# Designing a minibinder for a cyanobacterial phosphopantetheine-protein transferase

The target is phosphopantetheine-protein transferase from Cyanophyceae.

Target sequence: MLEQSILWGLPPAELVLSNDDVHVWCAVLDQPAGRVEQLAQTLSDDEKARSDRFYFEQHKKRFIVARGYLRTILSRYLNIAPNLVNFSYGSQGKPALAEDLAVSKLQFNVSHSQDLALYGVTRDRAVGIDIEYIRPMADAEQLAERFFAAKEAEILRSLSEHQKQQAFFNCWTRKEAYVKACGAGLSQPLNQFEVSLIPGEPAKLLSIAGSKEAAANWQLQDLKAVDGYAGAIALSGKDGQINCWQWLE

Starting binder sequence: MKIPVSELSEDELIAIILKEFGDRNFTELQAVLIVLKVRKRFKERGESYNVDQFKVEAGKIVDEESFNF

Modelled complex:
């Protein structure tokens, strides 16, 4: 088990989410059995049924914790009990709050890798979030040639093997964050927009279908919760003020 | 289904994933990564496999990954 410190601080006592605010939460998913049991009690019947279909107990527990924390986090913004949070799944887009909660205009997105989950929460602003543990990818160049924009693949080929690994996951998480924010899934080919990927350089959405102007209507930012991960958030609009905290409750 | 995987192209395996798990709204890259991981797991076991075994292993990977929580 890797011992890694979460780089983000603790939240303020009062949470205020205006249309300009973007809140990002980092939570640890491997939790004691008592906490898993508590969080399981917040889940809806369909989520409990989903949890029972996991092949492995470790992944079942991570699902329970991830969904329980999602409910608990959203409940703080909605001022209702976590078990009363309702979701809608009725489109090809990401899940959203159900219609009875739609007046809140809360939007969210979740990603996890290993033991770590990130939650993005916004008001009336599209949000997509992605995190990946950085690891060896024997096929990185071939995958980039196949799926990424030509310029991204060329940059990746030019990098040292060590930089190439990080650059691959930079590109992947930044592209996935954007696609998730759009809600398009498979209808958004990854080679039709360009992101920055060189390690050490800021995350940026460079173009959408060749248009720098279209890209300028989006924010793209690295999320660096724990060393050894690549993480990214994509947001519609230009003026989101991003705050990142640990979720410890 | 008893059809051997050796009779199916990568694109056909991707199509199986998209049909079987379509409610997850995978990107094409995510679908390809699932195919590659299944191949790796069976290669490491020294095993050939059929479409039904492919679907089961893919389902395990889908549940293990954070794709479209």
């Amino acid at each position: 088990m890797l011992e890694q410190s979460i780089l983000w601080g603790l939240p303020p006592a009062e949470l205020v989410l205006s249309n300009d605010d973007v809140h990002v939460w980092c939570a640890v998913l491997d939790q004691p059995a008592g906490r898993v049991e508590q969080l399981a009690q917040t889940l809806s019947d369909d989520e409990k049924a989903r949890s029972d279909r996991f092949y492995f107990e470790q992944h079942k527990k991570r699902f329970i914790v991830a969904r329980g924390y999602l409910r608990t986090i959203l409940s703080r913004y909605l001022n209702i009990a976590p078990n009363l949070v309702n979701f809608s799944y009725g489109s090809q887009g990401k899940p959203a709050l159900a219609e009875d909660l739609a007046v809140s205009k809360l939007q969210f997105n979740v990603s996890h890798s290993q033991d770590l989950a990130l939650y993005g929460v916004t008001r009336d602003r599209a949000v997509g979030i992605d995190i990946e543990y950085i690891r060896p990818m024997a096929d990185a160049e071939q995958l980039a040639e196949r799926f990424f924009a030509a310029k991204e693949a060329e940059i990746l080929r030019s990098l040292s093997e060590h930089q190439k690994q990080q650059a691959f996951f930079n590109c992947w998480t930044r592209k996935e964050a954007y696609v998730k924010a759009c809600g398009a899934g498979l209808s958004q080919p990854l080679n039709q927009f360009e992101v920055s990927l060189i390690p050490g350089e800021p995350a940026k959405l460079l173009s959408i279908a060749g248009s720098k102007e279209a890209a300028a209507n989006w924010q793209l930012q690295d999320l660096k919760a724990v060393d050894g991960y690549a993480g990214a958030i994509a947001l519609s609009g230009k003026d989101g003020q991003i705050n990142c905290w640990q979720w410890l409750e | 289904m008893k059809i051997p995987v050796s009779e199916l192209s990568e694109d056909e395996l991707i199509a199986i994933i998209l049909k079987e798990f379509g409610d997850r709204n995978f990107t094409e890259l995510q679908a390809v990564l699932i195919v590659l991981k299944v191949r790796k797991r069976f290669k490491e076991r020294g095993e050939s496999y059929n479409v039904d075994q492919f679907k089961v292993e893919a389902g395990k990977i889908v549940d293990e990954e954070s794709f479209n929580f």

All the structures and outcomes described here came from model predictions, not from experiments.

## Trial 1: Leu29 and Ile61

Replacing the binder's Leu29 with Phe and Ile61 with Val was expected to help, and the pair became the current lead. Leu29, in helix 2, had nestled among the target's Phe147, Phe148, Trp172 and Leu190. Phe kept those neighbors and also reached Leu143, so the larger ring plausibly filled this hydrophobic pocket better. Position 61, in helix 3, made no lasting target contact with either side chain, though its share of the gain was not tested separately.

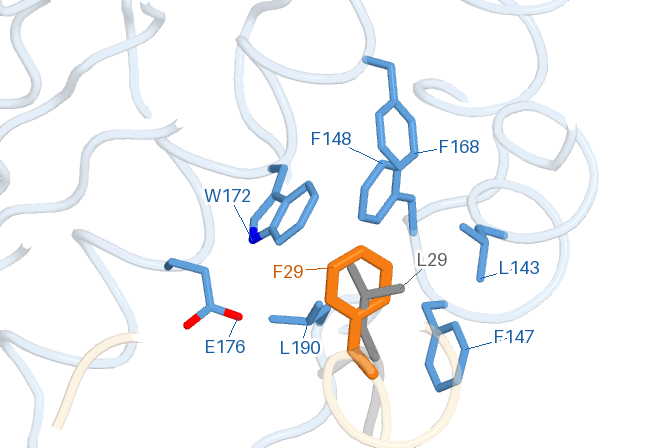
Leu29 to Phe, with the old side chain in gray, the new one in orange and target residues, including Leu143, Phe147 and Trp172, in blue. Only one of the repeated predictions is pictured each time, with dashes for its possible hydrogen bonds; the text follows the consensus of the predictions, so the two can differ.

## Trial 2: Phe69

Phe69 to Asp, at the binder's C-terminus, ranked higher and was carried forward. Phe had rested against the target's Arg50, Phe63 and His112. Asp stayed against Phe63 and His112, formed a salt bridge with Arg50 and gained a backbone hydrogen bond to Arg67. A polar end probably suited this arginine-lined site better than a hydrophobic ring.

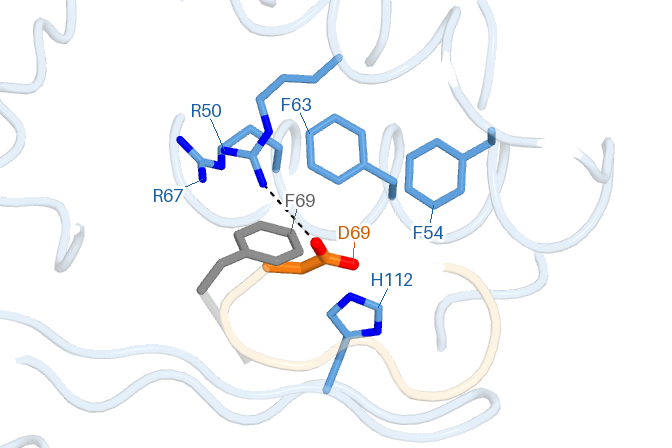
Phe69 to Asp beside the target's Arg50, Phe63, Arg67 and His112.

## Trial 3: Glu64

Shortening Glu64 to Asp ranked far below the current lead. Glu, in helix 3, had lain against the target's His59, whereas Asp hydrogen-bonded to it, and the binder's Val56 lost touch with the target's Tyr55. Asp's shorter reach and weaker preference for helices may have mattered, but the contacts hardly explained so large a drop.

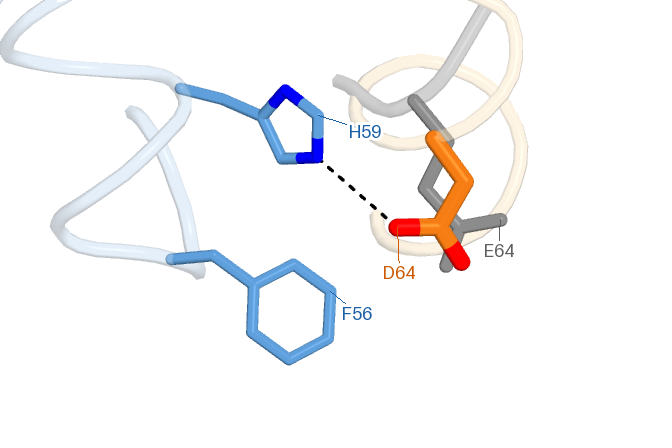
Glu64 to Asp near the target's Phe56 and His59.

## Trial 4: Arg24, Gln30 and Asp69

Together, Arg24 to Trp, Gln30 to Arg and Asp69 to Leu were expected to hurt. Trp24 gave a previously unengaged loop position contacts around the target's Gly93 to Pro95, and Arg30 in helix 2 paired with the target's Asp130 and Glu132. Leu69, however, gave up the salt bridge to Arg50 and the contact with Phe63. The new contacts did not add up to a gain, and no single replacement could be blamed.

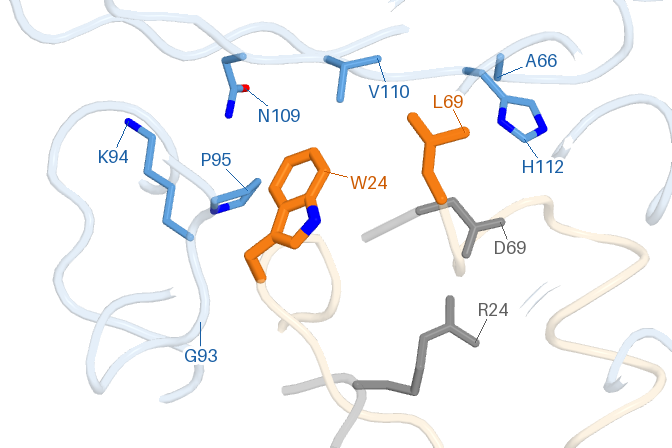
Asp69 to Leu and Arg24 to Trp, with target residues including Gly93, Pro95, Val110 and His112.

## Trial 5: Gly59 and Ser66

A design combining Gly59 to Trp with Ser66 to Asn ranked lower. In helix 3, Gly had only grazed the target's Tyr55, and Trp merely brushed Arg53, adding bulk with little to bury it. Asn66, in the binder's tail, kept Ser's contact with the target's His112 and added a hydrogen bond to it. The contacts gave no clear cause for the decline.

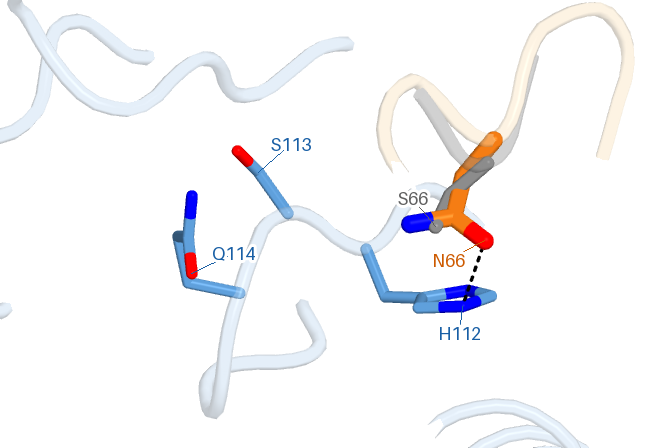
Ser66 to Asn beside the target's His112, Ser113 and Gln114.

## Trial 6: Glu10, Arg24 and Leu33

Glu10 to Met, Arg24 to Ala and Leu33 to Arg were expected to hurt badly, and the binder could not be placed reliably on the target. Glu10 in helix 1 had formed a salt bridge with the target's Arg146, Leu33 in helix 2 had sat against Leu143 and Trp172, and Arg24 had lacked a regular partner. Removing the salt bridge and forcing a charge into a hydrophobic patch were both plausible causes.

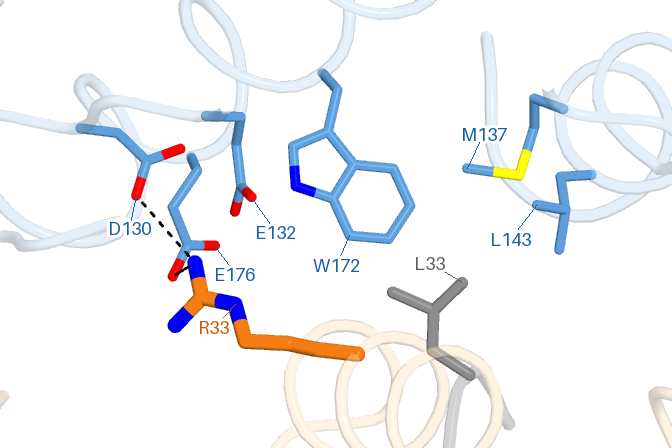
Leu33 to Arg, with target residues including Met137, Leu143 and Trp172.

## Trial 7: Asp23

Asp23 to Glu left the ranking about level, so the current lead stayed. Asp, in the loop before helix 2, had formed a salt bridge with the target's Arg53, while Glu found no stable contact. That bridge appeared dispensable.

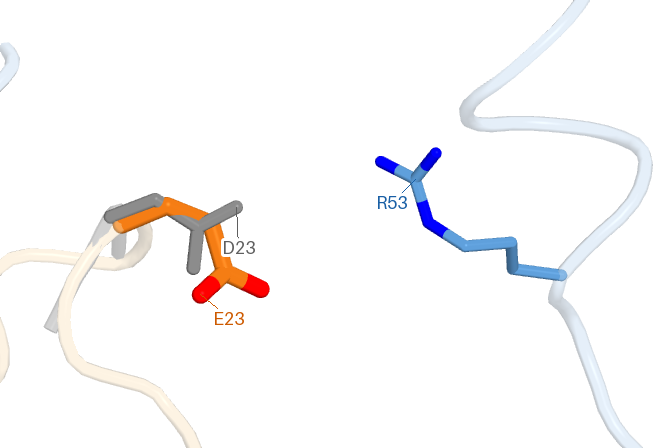
Asp23 to Glu near the target's Arg53.

## Trial 8: Asp63

Lengthening Asp63 to Glu ranked lower. From helix 3, Asp had touched the target's Phe54 and His59 and hydrogen-bonded to the backbone of Tyr55. Glu kept all this, leaned on Tyr55 and added hydrogen bonds to His59 and the backbone of Phe56. The contacts did not explain the result, although a more flexible side chain may cost more to hold in place.

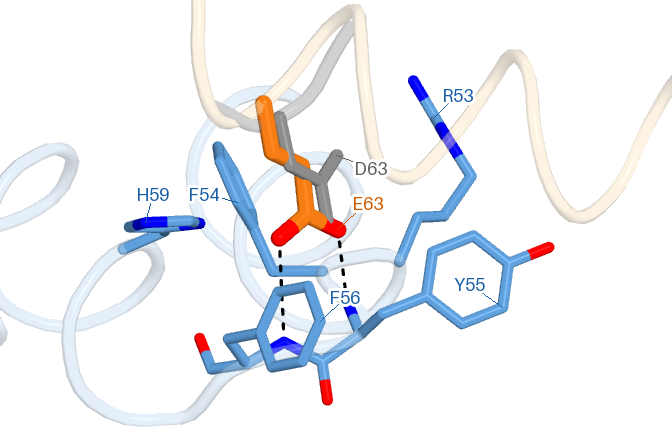
Asp63 to Glu beside the target's Phe54, Tyr55, Phe56 and His59.

## Trial 9: Arg24, Leu33 and Asp69

Arg24 to Tyr, Leu33 to Ile and Asp69 to Gln ranked higher as a set and became the current lead. Unlike Arg24, Tyr settled against the target's Arg53, where an aromatic ring avoids the repulsion of like charges. Ile33 preserved the hydrophobic contacts with Leu143 and Trp172. Gln69 dropped the Arg50 salt bridge and lay against the target's Phe54 and Phe63, so a negative side chain was apparently not essential there. The credit belonged to the whole set.

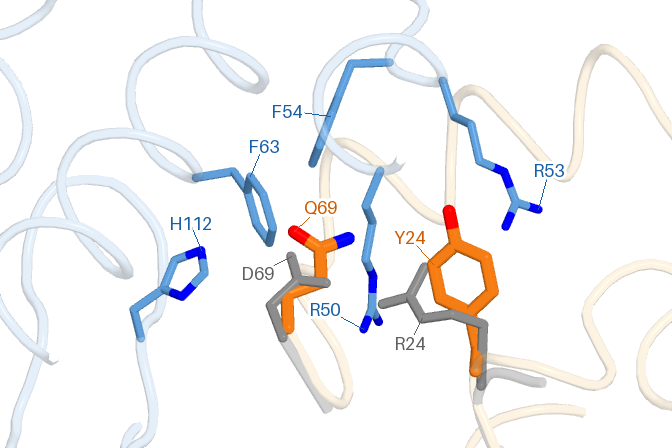
Asp69 to Gln and Arg24 to Tyr, with the target's Arg50, Arg53, Phe54 and Phe63.

## Trial 10: Asp23, Asp63 and Gln69

The combination of Asp23 to Glu, Asp63 to Glu and Gln69 to Asp was expected to hurt. This time Glu23 kept the salt bridge to the target's Arg53. Glu63 no longer rested on Phe56 as Asp did in the current lead, and Asp69 left Phe54 and Phe63 for Ser111 and His112. Glu63 was a natural suspect, having already ranked lower alone.

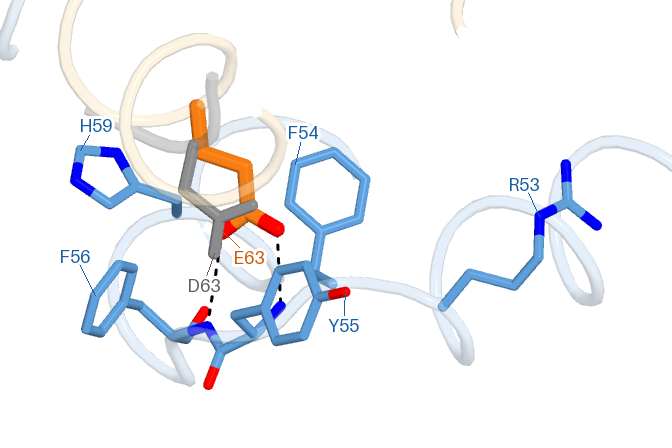
Asp63 to Glu, with the target's Arg53 to Phe56 and His59.

## Trial 11: Asp63

Asp63 to Glu, now alone on the current lead, again ranked lower. Glu retained the hydrogen bonds to the backbone of the target's Tyr55 and Phe56, but neither it nor the binder's Glu64 lay against Phe56 any longer. The repeated result suggested that the shorter acid fitted this target loop better.

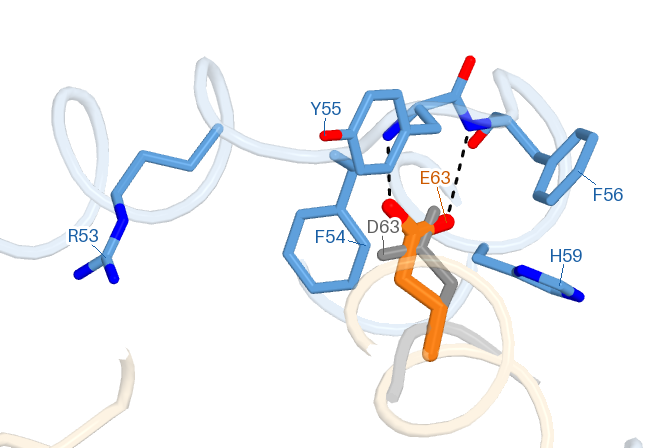
Asp63 to Glu next to the target's Phe54 to Phe56 and His59.

## Trial 12: Glu28 and Glu64

With Glu28 to Asp and Glu64 to Met, the design ranked far lower. Glu28, in helix 2, had formed a salt bridge with the target's Arg146 and leaned on Phe147, while Asp only skimmed Phe147. Met64 kept the contact with His59 but lost Phe56, and the binder shifted on the target. Either replacement could have contributed, though the fall echoed the earlier loss of Glu64.

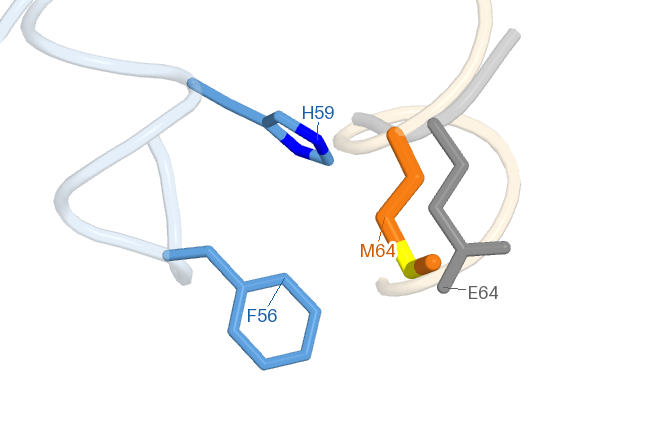
Glu64 to Met near the target's Phe56 and His59.

## Trial 13: Tyr24, Phe26 and Phe29

Tyr24 to Phe, Phe26 to Tyr and Phe29 to Leu were expected to hurt considerably. Phe24 still touched the target's Arg53 and added Arg50, while loop position 26 remained at the fringe of Leu186. Leu29 lost the target's Phe148 and Leu190. An underfilled pocket was the likeliest explanation, consistent with trial 1, though neither trial isolated position 29.

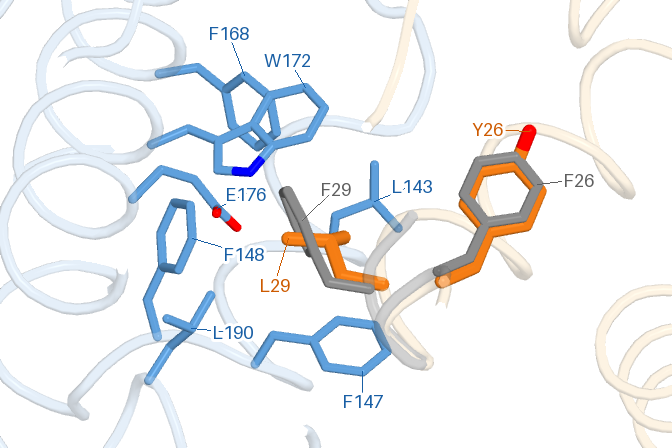
Phe29 to Leu and Phe26 to Tyr, with target residues including Phe147, Phe148, Trp172 and Leu190.

## Trial 14: Gln30

Gln30 to Lys was expected to make little difference and was not kept. Gln had just reached the target's Glu176, and Lys only grazed Glu176 and Trp172. The added positive charge formed no salt bridge, which may explain why it brought no gain.

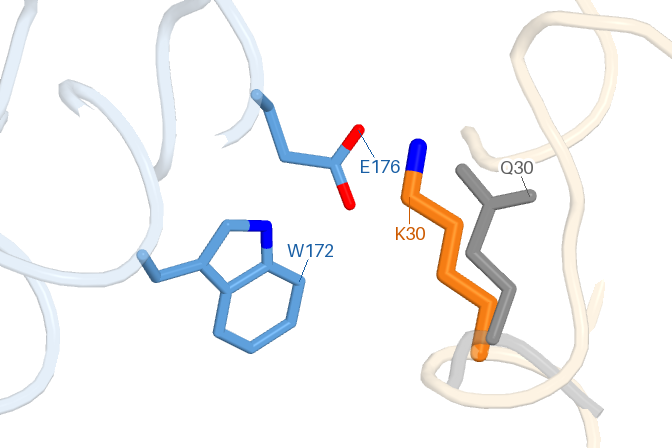
Gln30 to Lys near the target's Trp172 and Glu176.

## Trial 15: Glu28

Trimming Glu28 to Ala ranked about even with the current lead, which stayed in place. Ala lost the salt bridge to the target's Arg146 and most of the contact with Phe147. Since this cost so little, Glu64 looked the likelier source of the drop in trial 12, although Asp28 might have carried its own penalty.

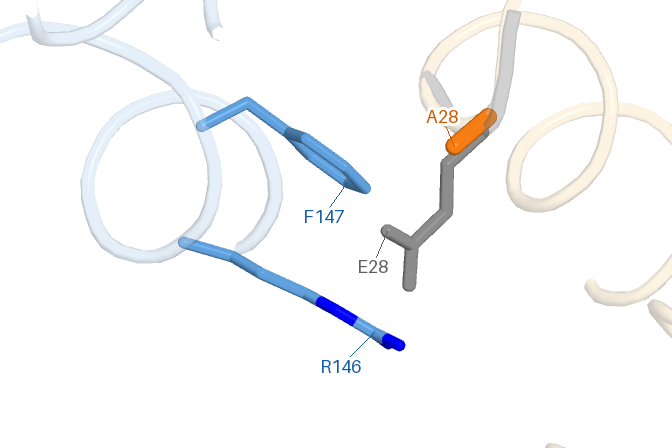
Glu28 to Ala beside the target's Arg146 and Phe147.

## Trial 16: Asp23

Swapping Asp23 for Phe barely moved the ranking, and it was not adopted. The ring lay against the target's Arg50 and Arg53 in place of the salt bridge, while the binder's Tyr24 lost its own contact with Arg53. One aromatic contact may simply have substituted for another.

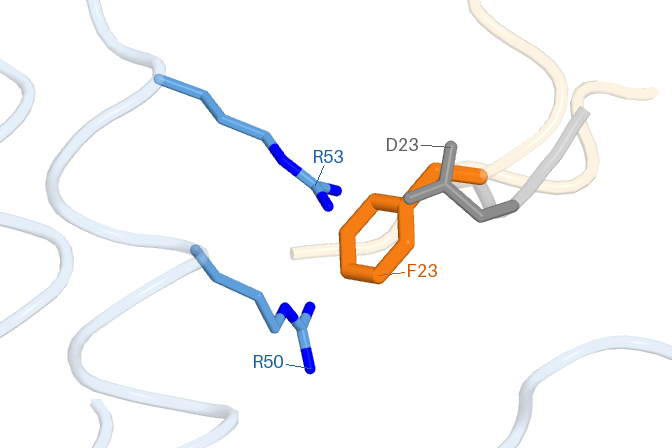
Asp23 to Phe beside the target's Arg50 and Arg53.

## Trial 17: Val32, Ile33 and Glu64

Val32 to Thr, Ile33 to Leu and Glu64 to Tyr together ranked much lower. Val32 in helix 2 had touched the target's Leu143 and Phe147, but the more polar Thr kept only Phe147. Leu33 matched Ile's contacts, and Tyr64 held His59 but lost Phe56. Both the hydroxyl beside a hydrophobic patch and the loss of Glu64 could have contributed.

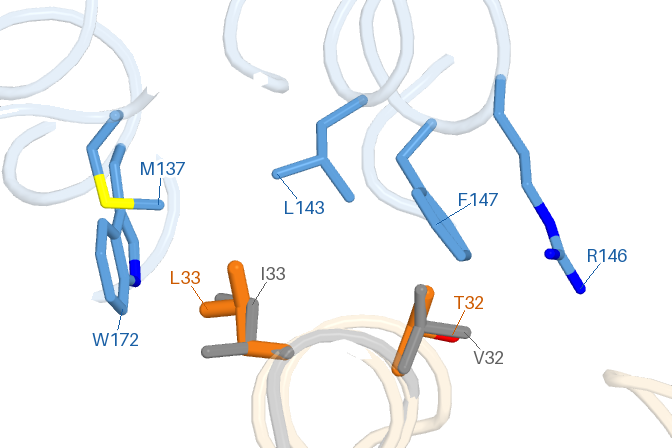
Ile33 to Leu and Val32 to Thr, with target residues including Leu143, Phe147 and Trp172.

## Trial 18: Ile14 and Glu65

Ile14 to Lys with Glu65 to Asn was expected to be roughly neutral and was not carried forward. In helix 1, Lys turned a glancing contact with the target's Arg146 into a close approach of like charges. In helix 3, Asn traded Glu's salt bridge with the target's Arg135 for a hydrogen bond and removed a repulsion with Glu132. These effects may have cancelled, or each may have been small.

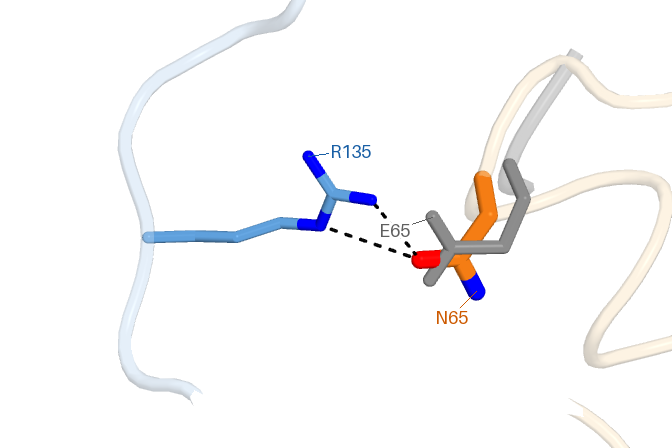
Glu65 to Asn beside the target's Arg135.

## What the predictions favor for this target

The best design came from trial 9 and ranked far above the start, with a confidently predicted interface. It carried Arg24 to Tyr, Leu29 to Phe, Leu33 to Ile, Ile61 to Val and Phe69 to Gln.

Final binder sequence: MKIPVSELSEDELIAIILKEFGDYNFTEFQAVIIVLKVRKRFKERGESYNVDQFKVEAGKVVDEESFNQ

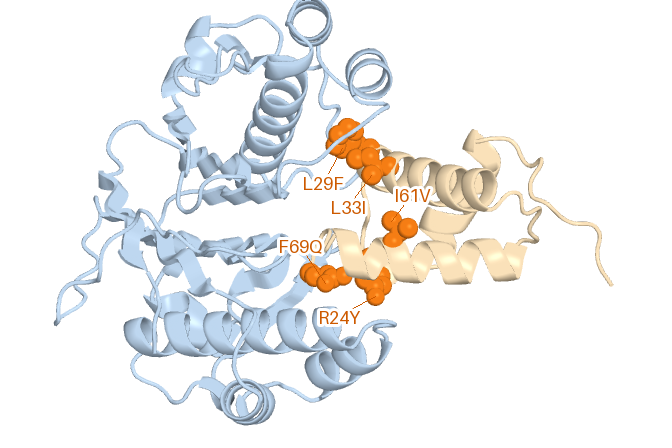
The final complex, with the target in pale blue, the binder in pale orange and side chains that differ from the start as orange spheres.

The predictions favored a hydrophobic face on helix 2, with a large aromatic at binder position 29 and aliphatic side chains at 32 and 33. These covered the target's patch of Leu143, Phe147, Phe148, Trp172 and Leu190. Designs with a smaller residue at 29, a polar one at 32 or a charge at 33 ranked far lower, though always alongside other replacements.

On helix 3, they favored Asp63 and Glu64 against the target's Phe54 to Phe56 and His59. Length mattered even with the charge unchanged: Glu at 63 ranked lower despite forming hydrogen bonds, and every design lacking Glu64 ranked far lower.

Around the edges, the best design placed Tyr24 against the target's Arg53, the polar Gln69 against Phe54 and Phe63, and Glu10 and Asp11 opposite Arg146. Positions 23, 28 and 30 each tolerated a replacement with little change. Overall, the predictions favored filling the hydrophobic pocket and preserving both acids on helix 3 over collecting extra contacts at the rim.